# Mutating a minibinder against a DUF2125 domain-containing protein

The target is a DUF2125 domain-containing protein from Paracoccus methylarcula.

Target sequence: MPASPEMPFEPQSVKINVITLKAVGVDANVTGDLTIPQDAQQPVGIVEGDFTGINALLDKLVSMGLVPQDQLMGARMMLAMFAKPVEGNPDQLQTKLEFKEDGSIFANGQQVQ

Starting binder: MSPEEYREILREFDRLLREAVKSGSEEAFERFFERHGEVMKKVFKEGPDDDPEAYMAFLTELGIKYIQATIFYIARKQQ

Here is the predicted structure of the unmutated complex.
Amino acid sequence: MPASPEMPFEPQSVKINVITLKAVGVDANVTGDLTIPQDAQQPVGIVEGDFTGINALLDKLVSMGLVPQDQLMGARMMLAMFAKPVEGNPDQLQTKLEFKEDGSIFANGQQVQ
Amino acid sequence: MSPEEYREILREFDRLLREAVKSGSEEAFERFFERHGEVMKKVFKEGPDDDPEAYMAFLTELGIKYIQATIFYIARKQQ
């Protein structure tokens, strides 16, 4: 057995073909193509998401008294960090997360880590 | 919360994720997600207080930890 061979196998591959959720007025579609290096805690690759109805659902939950207004603000701020509205359709959000090999992370072209 | 508390929480999630990935156990991933939910509820309830930049940075980091853990969990289930 060689004393220190190169790792002979490929990093673990993760493919998110389509995750579709259609519930309570929300339509979500998520895809991804990533690799998990053997010794890393961070994947490398891309995740893309398209979401319709999230903000409308949050507004409805608040109006029904099911979600305190204080918690809604934090949720909206987090959404704004990772998603951008589609021009002409403000209830449609899009996310493209890029996990780079150097450990940096970009959301919709802006570095967030 | 204070910036020091934010840093301690992020280190806690790094440990929980490392343990979940190393062990591969469903239970370890459940501990990560349960704790993450508890922290999210607390952070949303408290709001930005007097340091909105630190708050937003923490929310961003916390979101990244969730996404990373989810990707690893999916990868494990696909094997």

All structures and outcomes here are computed predictions; none of the binders has been made or measured.

## 1. Met56→Pro/Phe72→Tyr

This pair in binder helix 3 is predicted to be tolerated, ranking level with the start. Pro56 only grazes target Met81, where methionine packed against Met77 and Met81. Tyr72 keeps target Ile36 and Pro43 and adds hydrogen bonds to the Ala40 and Gln41 backbone. Loss and gain may cancel, and the start remains the baseline.

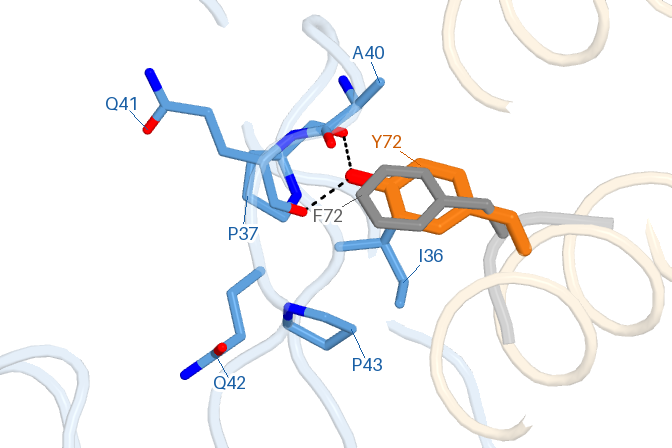
Phe72→Tyr, with the old side chain gray, the new one orange, and target residues including Ile36, Ala40, Gln41 and Pro43 blue. Here and below, any dashes link polar atoms that lie close in one sampled model; the discussion ignores those that don't recur across predictions.

## 2. Arg18→Ser/Gln68→Lys

The candidate ranks better. In helix 1, Ser18 gives up the arginine's packing against target Gln41. In helix 3, Lys68 retains a hydrogen bond to target Gln42 and also packs against it, as lysine's long hydrocarbon stem allows. Either mutation could be responsible, and both enter the baseline.

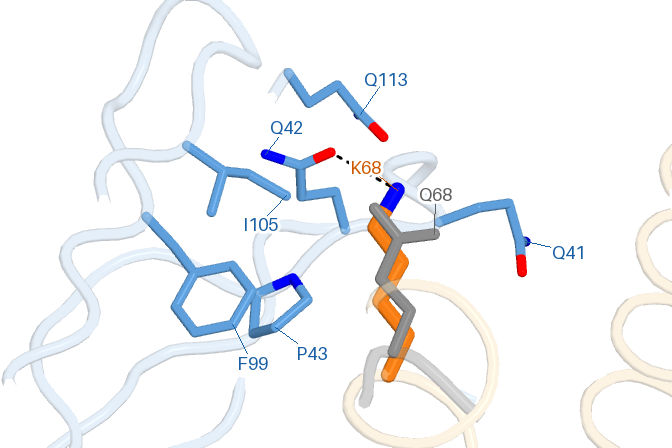
Gln68→Lys among target residues including Gln42, Phe99, Ile105 and Gln113.

## 3. Glu61→Arg

Reversing this charge on helix 3 leaves the ranking about the same. Neither side chain holds a lasting contact with the target, which may explain the indifference, although binder Ile67 picks up target Phe82. The mutation is not kept.

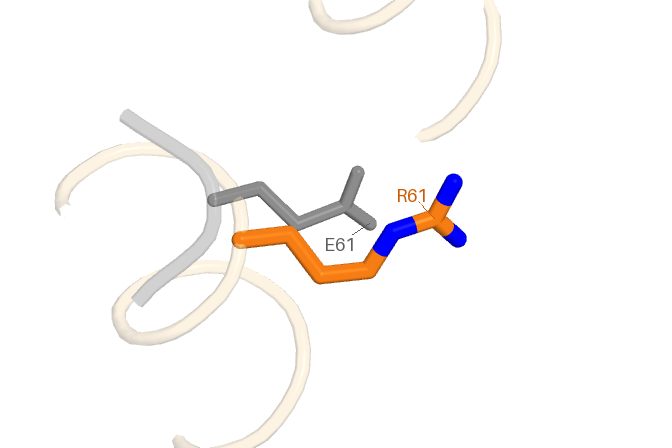
Glu61→Arg, with no target residue near enough to draw.

## 4. Ile67→Leu

Leucine is predicted to be damaging here. Both isomers reach from helix 3 to target Leu97, but nearby binder Ile64 loses target Phe82, while binder Gln79 gains target Gln12. Since size and hydrophobicity hardly change, the position of the side-chain branch probably matters to the fit. Ile67 stays.

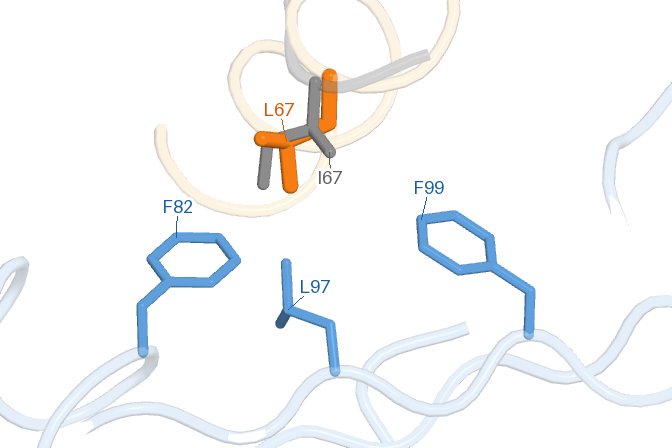
Ile67→Leu beside target Phe82, Leu97 and Phe99.

## 5. Leu59→Tyr

This candidate ranks worse and is dropped. Tyr59, in helix 3, rests against target Met78 just as leucine does, so the contacts do not explain the result. A bulky ring with a polar tip may suit this methionine-rich target helix less well.

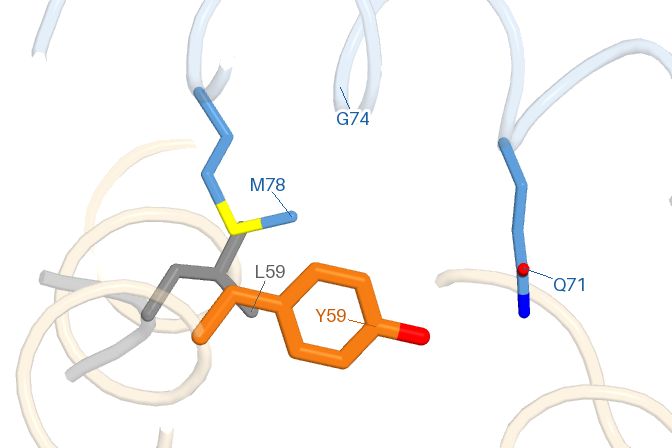
Leu59→Tyr with target Gln71, Gly74 and Met78.

## 6. Lys22→Glu/Ile71→Leu

Together these mutations rank worse than the baseline. In helix 1, Glu22 loses the lysine's faint contact with target Glu6 and Pro8, possibly through charge repulsion. In helix 3, Leu71 keeps target Leu34, Pro43 and Phe99 and adds Val47, but binder Lys68 stops packing against target Gln42. The cost cannot be assigned to either mutation, and neither is kept.

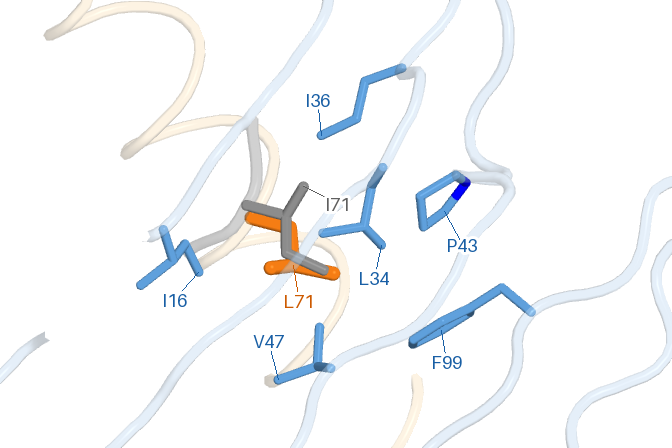
Ile71→Leu among target residues including Leu34, Pro43, Val47 and Phe99.

## 7. Leu59→Lys

The lysine is predicted to be damaging. The binder shifts on the target, and position 59 trades target Met78 for Met81. A charged group is plausibly hard to accommodate among these nonpolar side chains. The baseline retains Leu59.

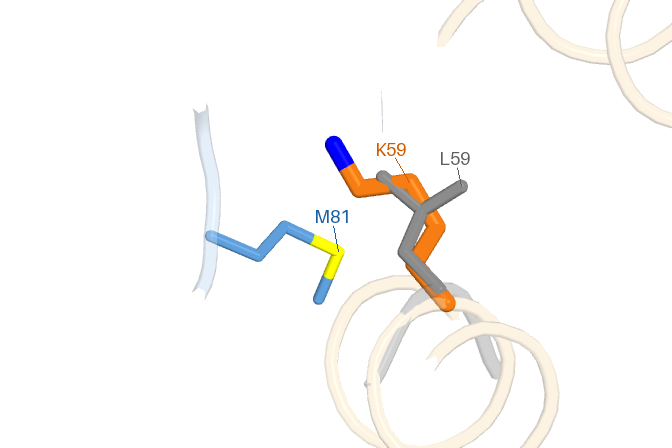
Leu59→Lys near target Met81, with the old binder overlaid on the new pose.

## 8. Thr60→Arg/Lys77→Leu

This helix 3 pair is predicted to be advantageous and becomes the baseline. Where Thr60 lay against target Phe82, the longer Arg60 meets Met81 and Val112, and binder Ile67 gains contact with Phe82. Position 77 has no stable target contact before or after, though leucine could help by favoring the helix. The credit belongs to the pair.

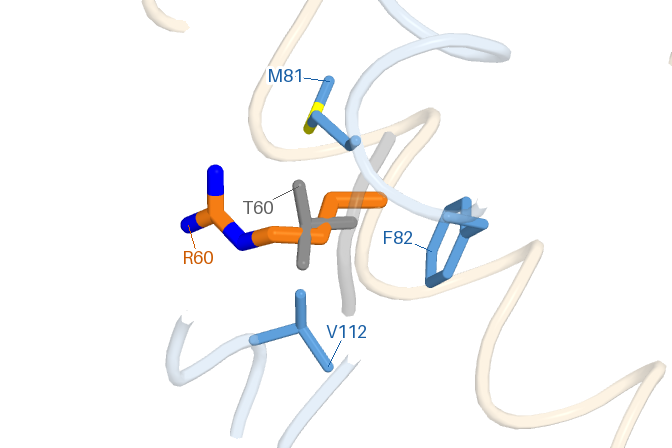
Thr60→Arg with target Met81, Phe82 and Val112.

## 9. Leu59→Val/Gln78→Ile

The ranking barely moves, so the baseline stands. Val59 contacts target Met77 and Met81 instead of Met78, remaining a compact nonpolar residue among methionines. Near the end of helix 3, Ile78 skims target Val14, Lys15 and Ile16, little more than the glutamine's light touch on Lys15.

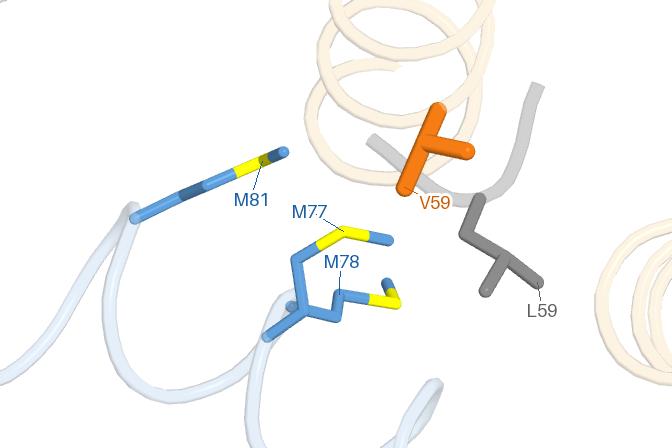
Leu59→Val beside target Met77, Met78 and Met81.

## 10. Arg60→Thr/Phe72→Lys

This candidate ranks far worse and is discarded. Thr60 still meets target Met81 and Val112. Lys72 hydrogen-bonds to the backbone of target Gln41 but forfeits the ring's packing against Ile36, Gln41, Gln42 and Pro43. A charge beside nonpolar Ile36 and Pro43 may be costly, though the reversion at position 60 could contribute too.

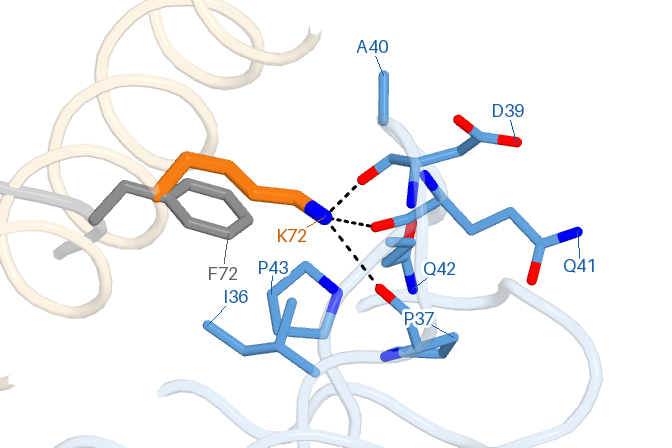
Phe72→Lys with target residues including Ile36, Gln41, Gln42 and Pro43.

## 11. Ile67→Gln

Glutamine is predicted to be severely damaging. It keeps target Leu97 but loses Phe82, and a new contact between binder Ile71 and target Val47 does not compensate. An amide likely finds few partners in this hydrophobic patch. Given the leucine result, both shape and hydrophobicity seem to matter, and Ile67 stays.

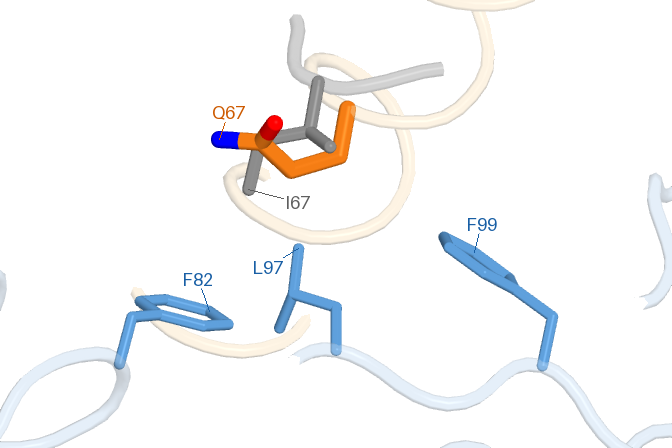
Ile67→Gln next to target Phe82, Leu97 and Phe99.

## 12. Phe72→Val

Valine is predicted to be tolerated, with no gain to carry forward. It only brushes target Ile36, giving up the ring's packing there and along the Gln41 to Pro43 loop, while binder Phe44 in helix 2 gains target Met78. The ring therefore appears less important than its broad contact suggests.

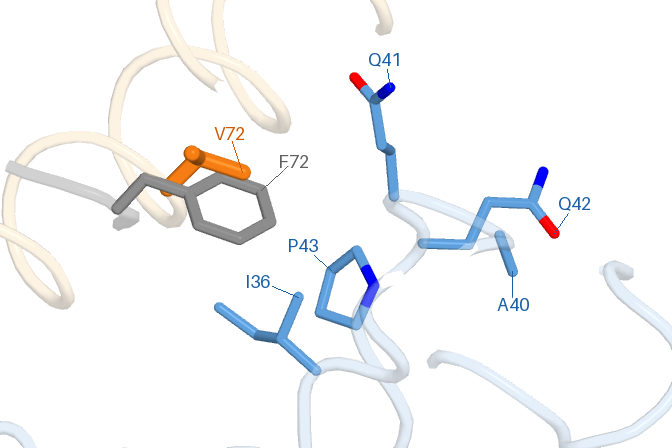
Phe72→Val with target Ile36 and Ala40 through Pro43.

## 13. Met56→Trp/Lys68→Tyr

The two aromatic mutations rank worse and are not adopted. Trp56 keeps target Gly74 and Met78 and adds Ala75, but leaves Met77 and Met81. Tyr68 packs against target Gln42, Pro43, Phe99 and Ile105, whereas the lysine in this baseline makes only glancing contacts. Binder Arg60 and Ile64 both lose target Val112, and binder Ile67 loses target Phe82. Despite some gains elsewhere, the added bulk may unseat the middle of helix 3.

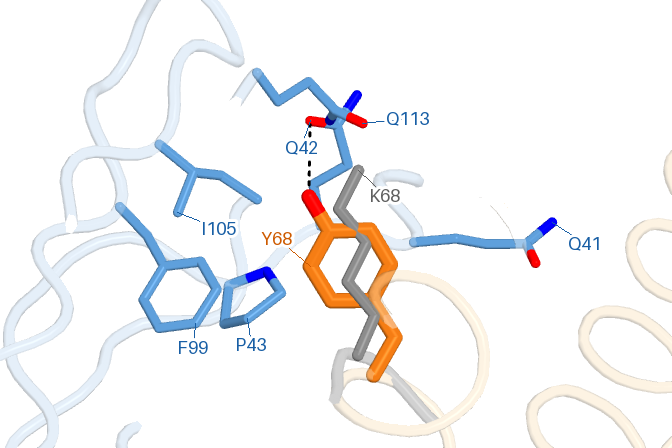
Lys68→Tyr among target residues including Gln42, Pro43, Phe99 and Ile105.

## 14. Ala75→Met/Gln78→Glu

This pair ranks far worse, leaving the baseline unchanged. Met75 packs against target Val14 and Ile36, where alanine scarcely reached Ile36, and Glu78 loses the glutamine's slight contact with target Lys15. These changes do not readily explain so large a fall. Crowding at position 75 and the new charge at 78 are both possible causes.

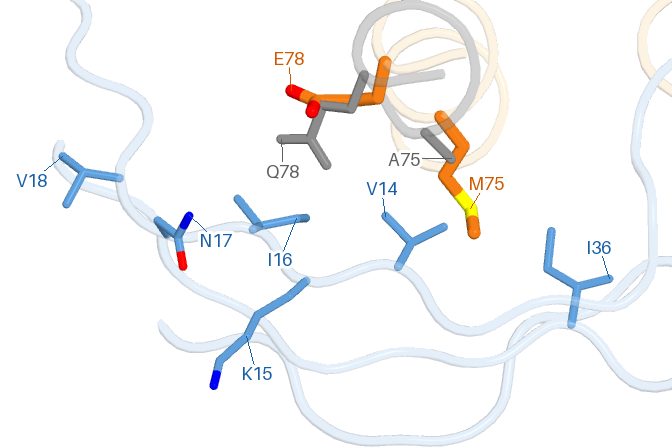
Ala75→Met/Gln78→Glu with target Val14 through Val18 and Ile36.

## 15. Gln79→His

Histidine at the binder's C-terminus ranks about level with the baseline and is not kept. It just reaches target Ser13, whereas glutamine has no persistent partner. So marginal a contact from a chain end probably adds little.

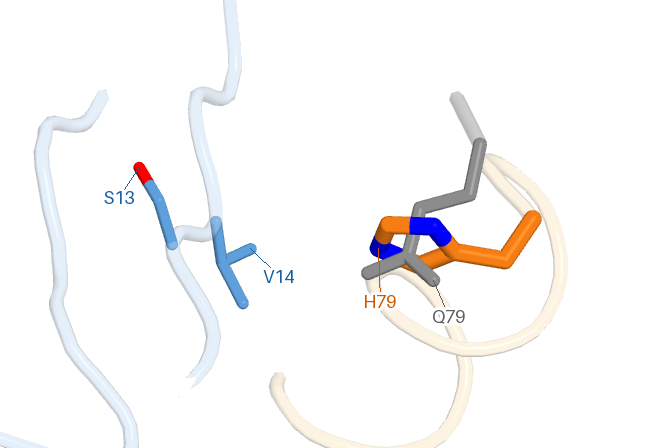
Gln79→His near target Ser13 and Val14.

## 16. Leu17→Lys

This helix 1 mutation is predicted to be advantageous and joins the baseline. Leu17 makes no sustained target contact, but Lys17 hydrogen-bonds to the backbone of target Gln41. An amine on a long, flexible side chain is well suited to reaching a loop carbonyl, and with no other mutation present, that bond is the likely source of the gain.

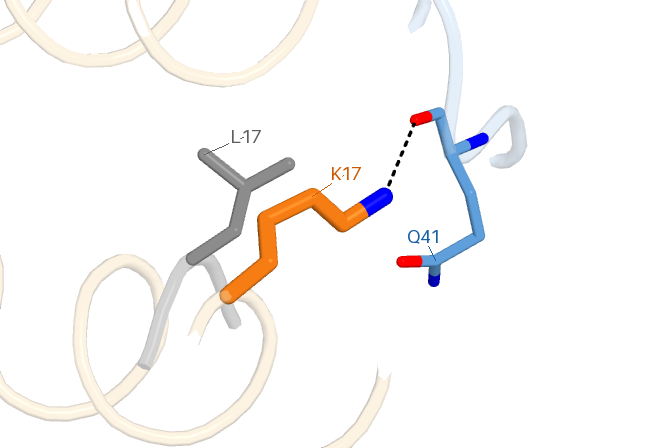
Leu17→Lys with target Gln41.

## 17. Phe72→Leu/Gln79→Tyr

The combination ranks worse and is set aside. Leu72 holds target Ile36 and Gln41 but loses Pro43, while Tyr79 packs against target Ser13 and hydrogen-bonds to its backbone. Binder Lys17 also loses its bond to target Gln41. Since valine was tolerated at 72, that lost bond may matter more than the missing ring, though neither mutation is isolated.

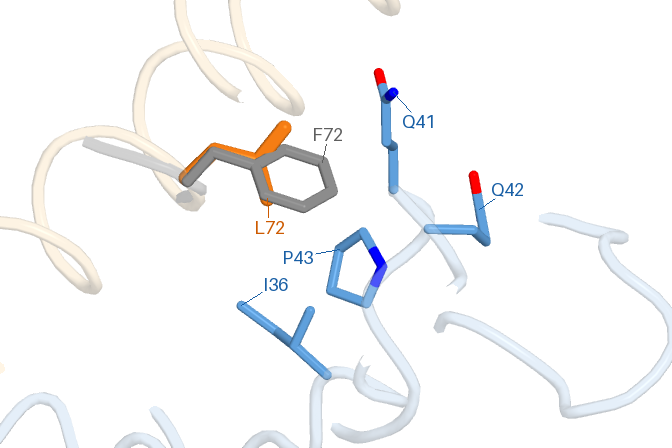
Phe72→Leu beside target Ile36, Gln41, Gln42 and Pro43.

## 18. Ile71→Glu

Glutamate is predicted to be severely damaging, and the baseline keeps Ile71. The isoleucine sits among target Leu34, Pro43 and Phe99. The variant cannot be placed reliably on the target, so its contacts are unknown, but burying a carboxylate in this nonpolar pocket would be expected to cost a great deal.

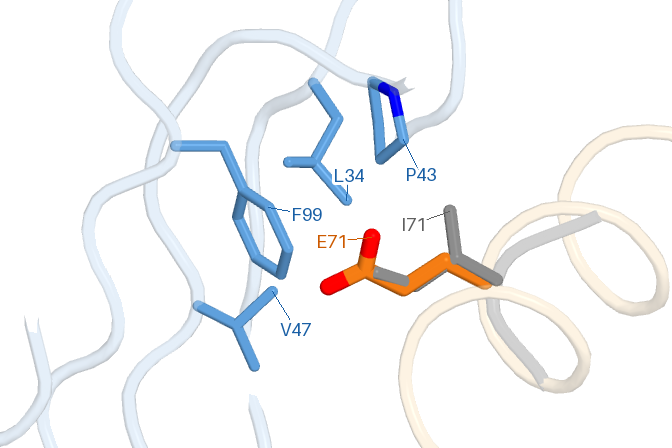
Ile71→Glu overlaid on the earlier design's pose, with target Leu34, Pro43, Val47 and Phe99.

## The final design and what the target wants

The best design is candidate 16, carrying Leu17→Lys/Arg18→Ser/Thr60→Arg/Gln68→Lys/Lys77→Leu. It ranks far better than the start, and its interface is predicted with confidence.

Final binder: MSPEEYREILREFDRLKSEAVKSGSEEAFERFFERHGEVMKKVFKEGPDDDPEAYMAFLRELGIKYIKATIFYIARLQQ

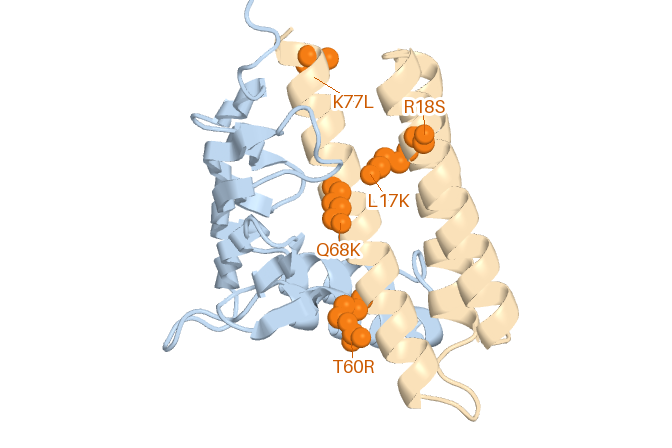
The final complex, with the target pale blue, the binder pale orange and side chains that differ from the start as orange spheres.

The predictions favor a closely fitted hydrophobic core on binder helix 3: Ile67 against target Phe82 and Leu97, and Ile71 against target Leu34, Pro43 and Phe99. The polar replacements tried at these positions rank far worse, and even leucine falls short at 67. Binder Ile64 extends this patch, and binder Met40 and Phe44 meet target Met78, though none of these three was varied. Facing the target's methionines, binder position 59 does best with a compact aliphatic residue such as leucine or valine, and worse with tyrosine or lysine.

Around that core, the predictions favor long, flexible basic side chains: binder Lys17 bonding to the target's Gln41 backbone, Lys68 bonding to target Gln42 and Gln113, and Arg60 lying against target Met81 and Val112. Only Lys17 is supported on its own, since Lys68 arrived with Ser18 and Arg60 with Leu77.

Binder position 72 accepts phenylalanine or valine, and tyrosine within a pair. Paired results argue for caution with lysine or leucine there, with large aromatics at 56 and 68, and with methionine at 75 alongside glutamate at 78. Extra contacts alone do not raise the ranking, and the predictions favor additions at the rim that leave the hydrophobic core in place.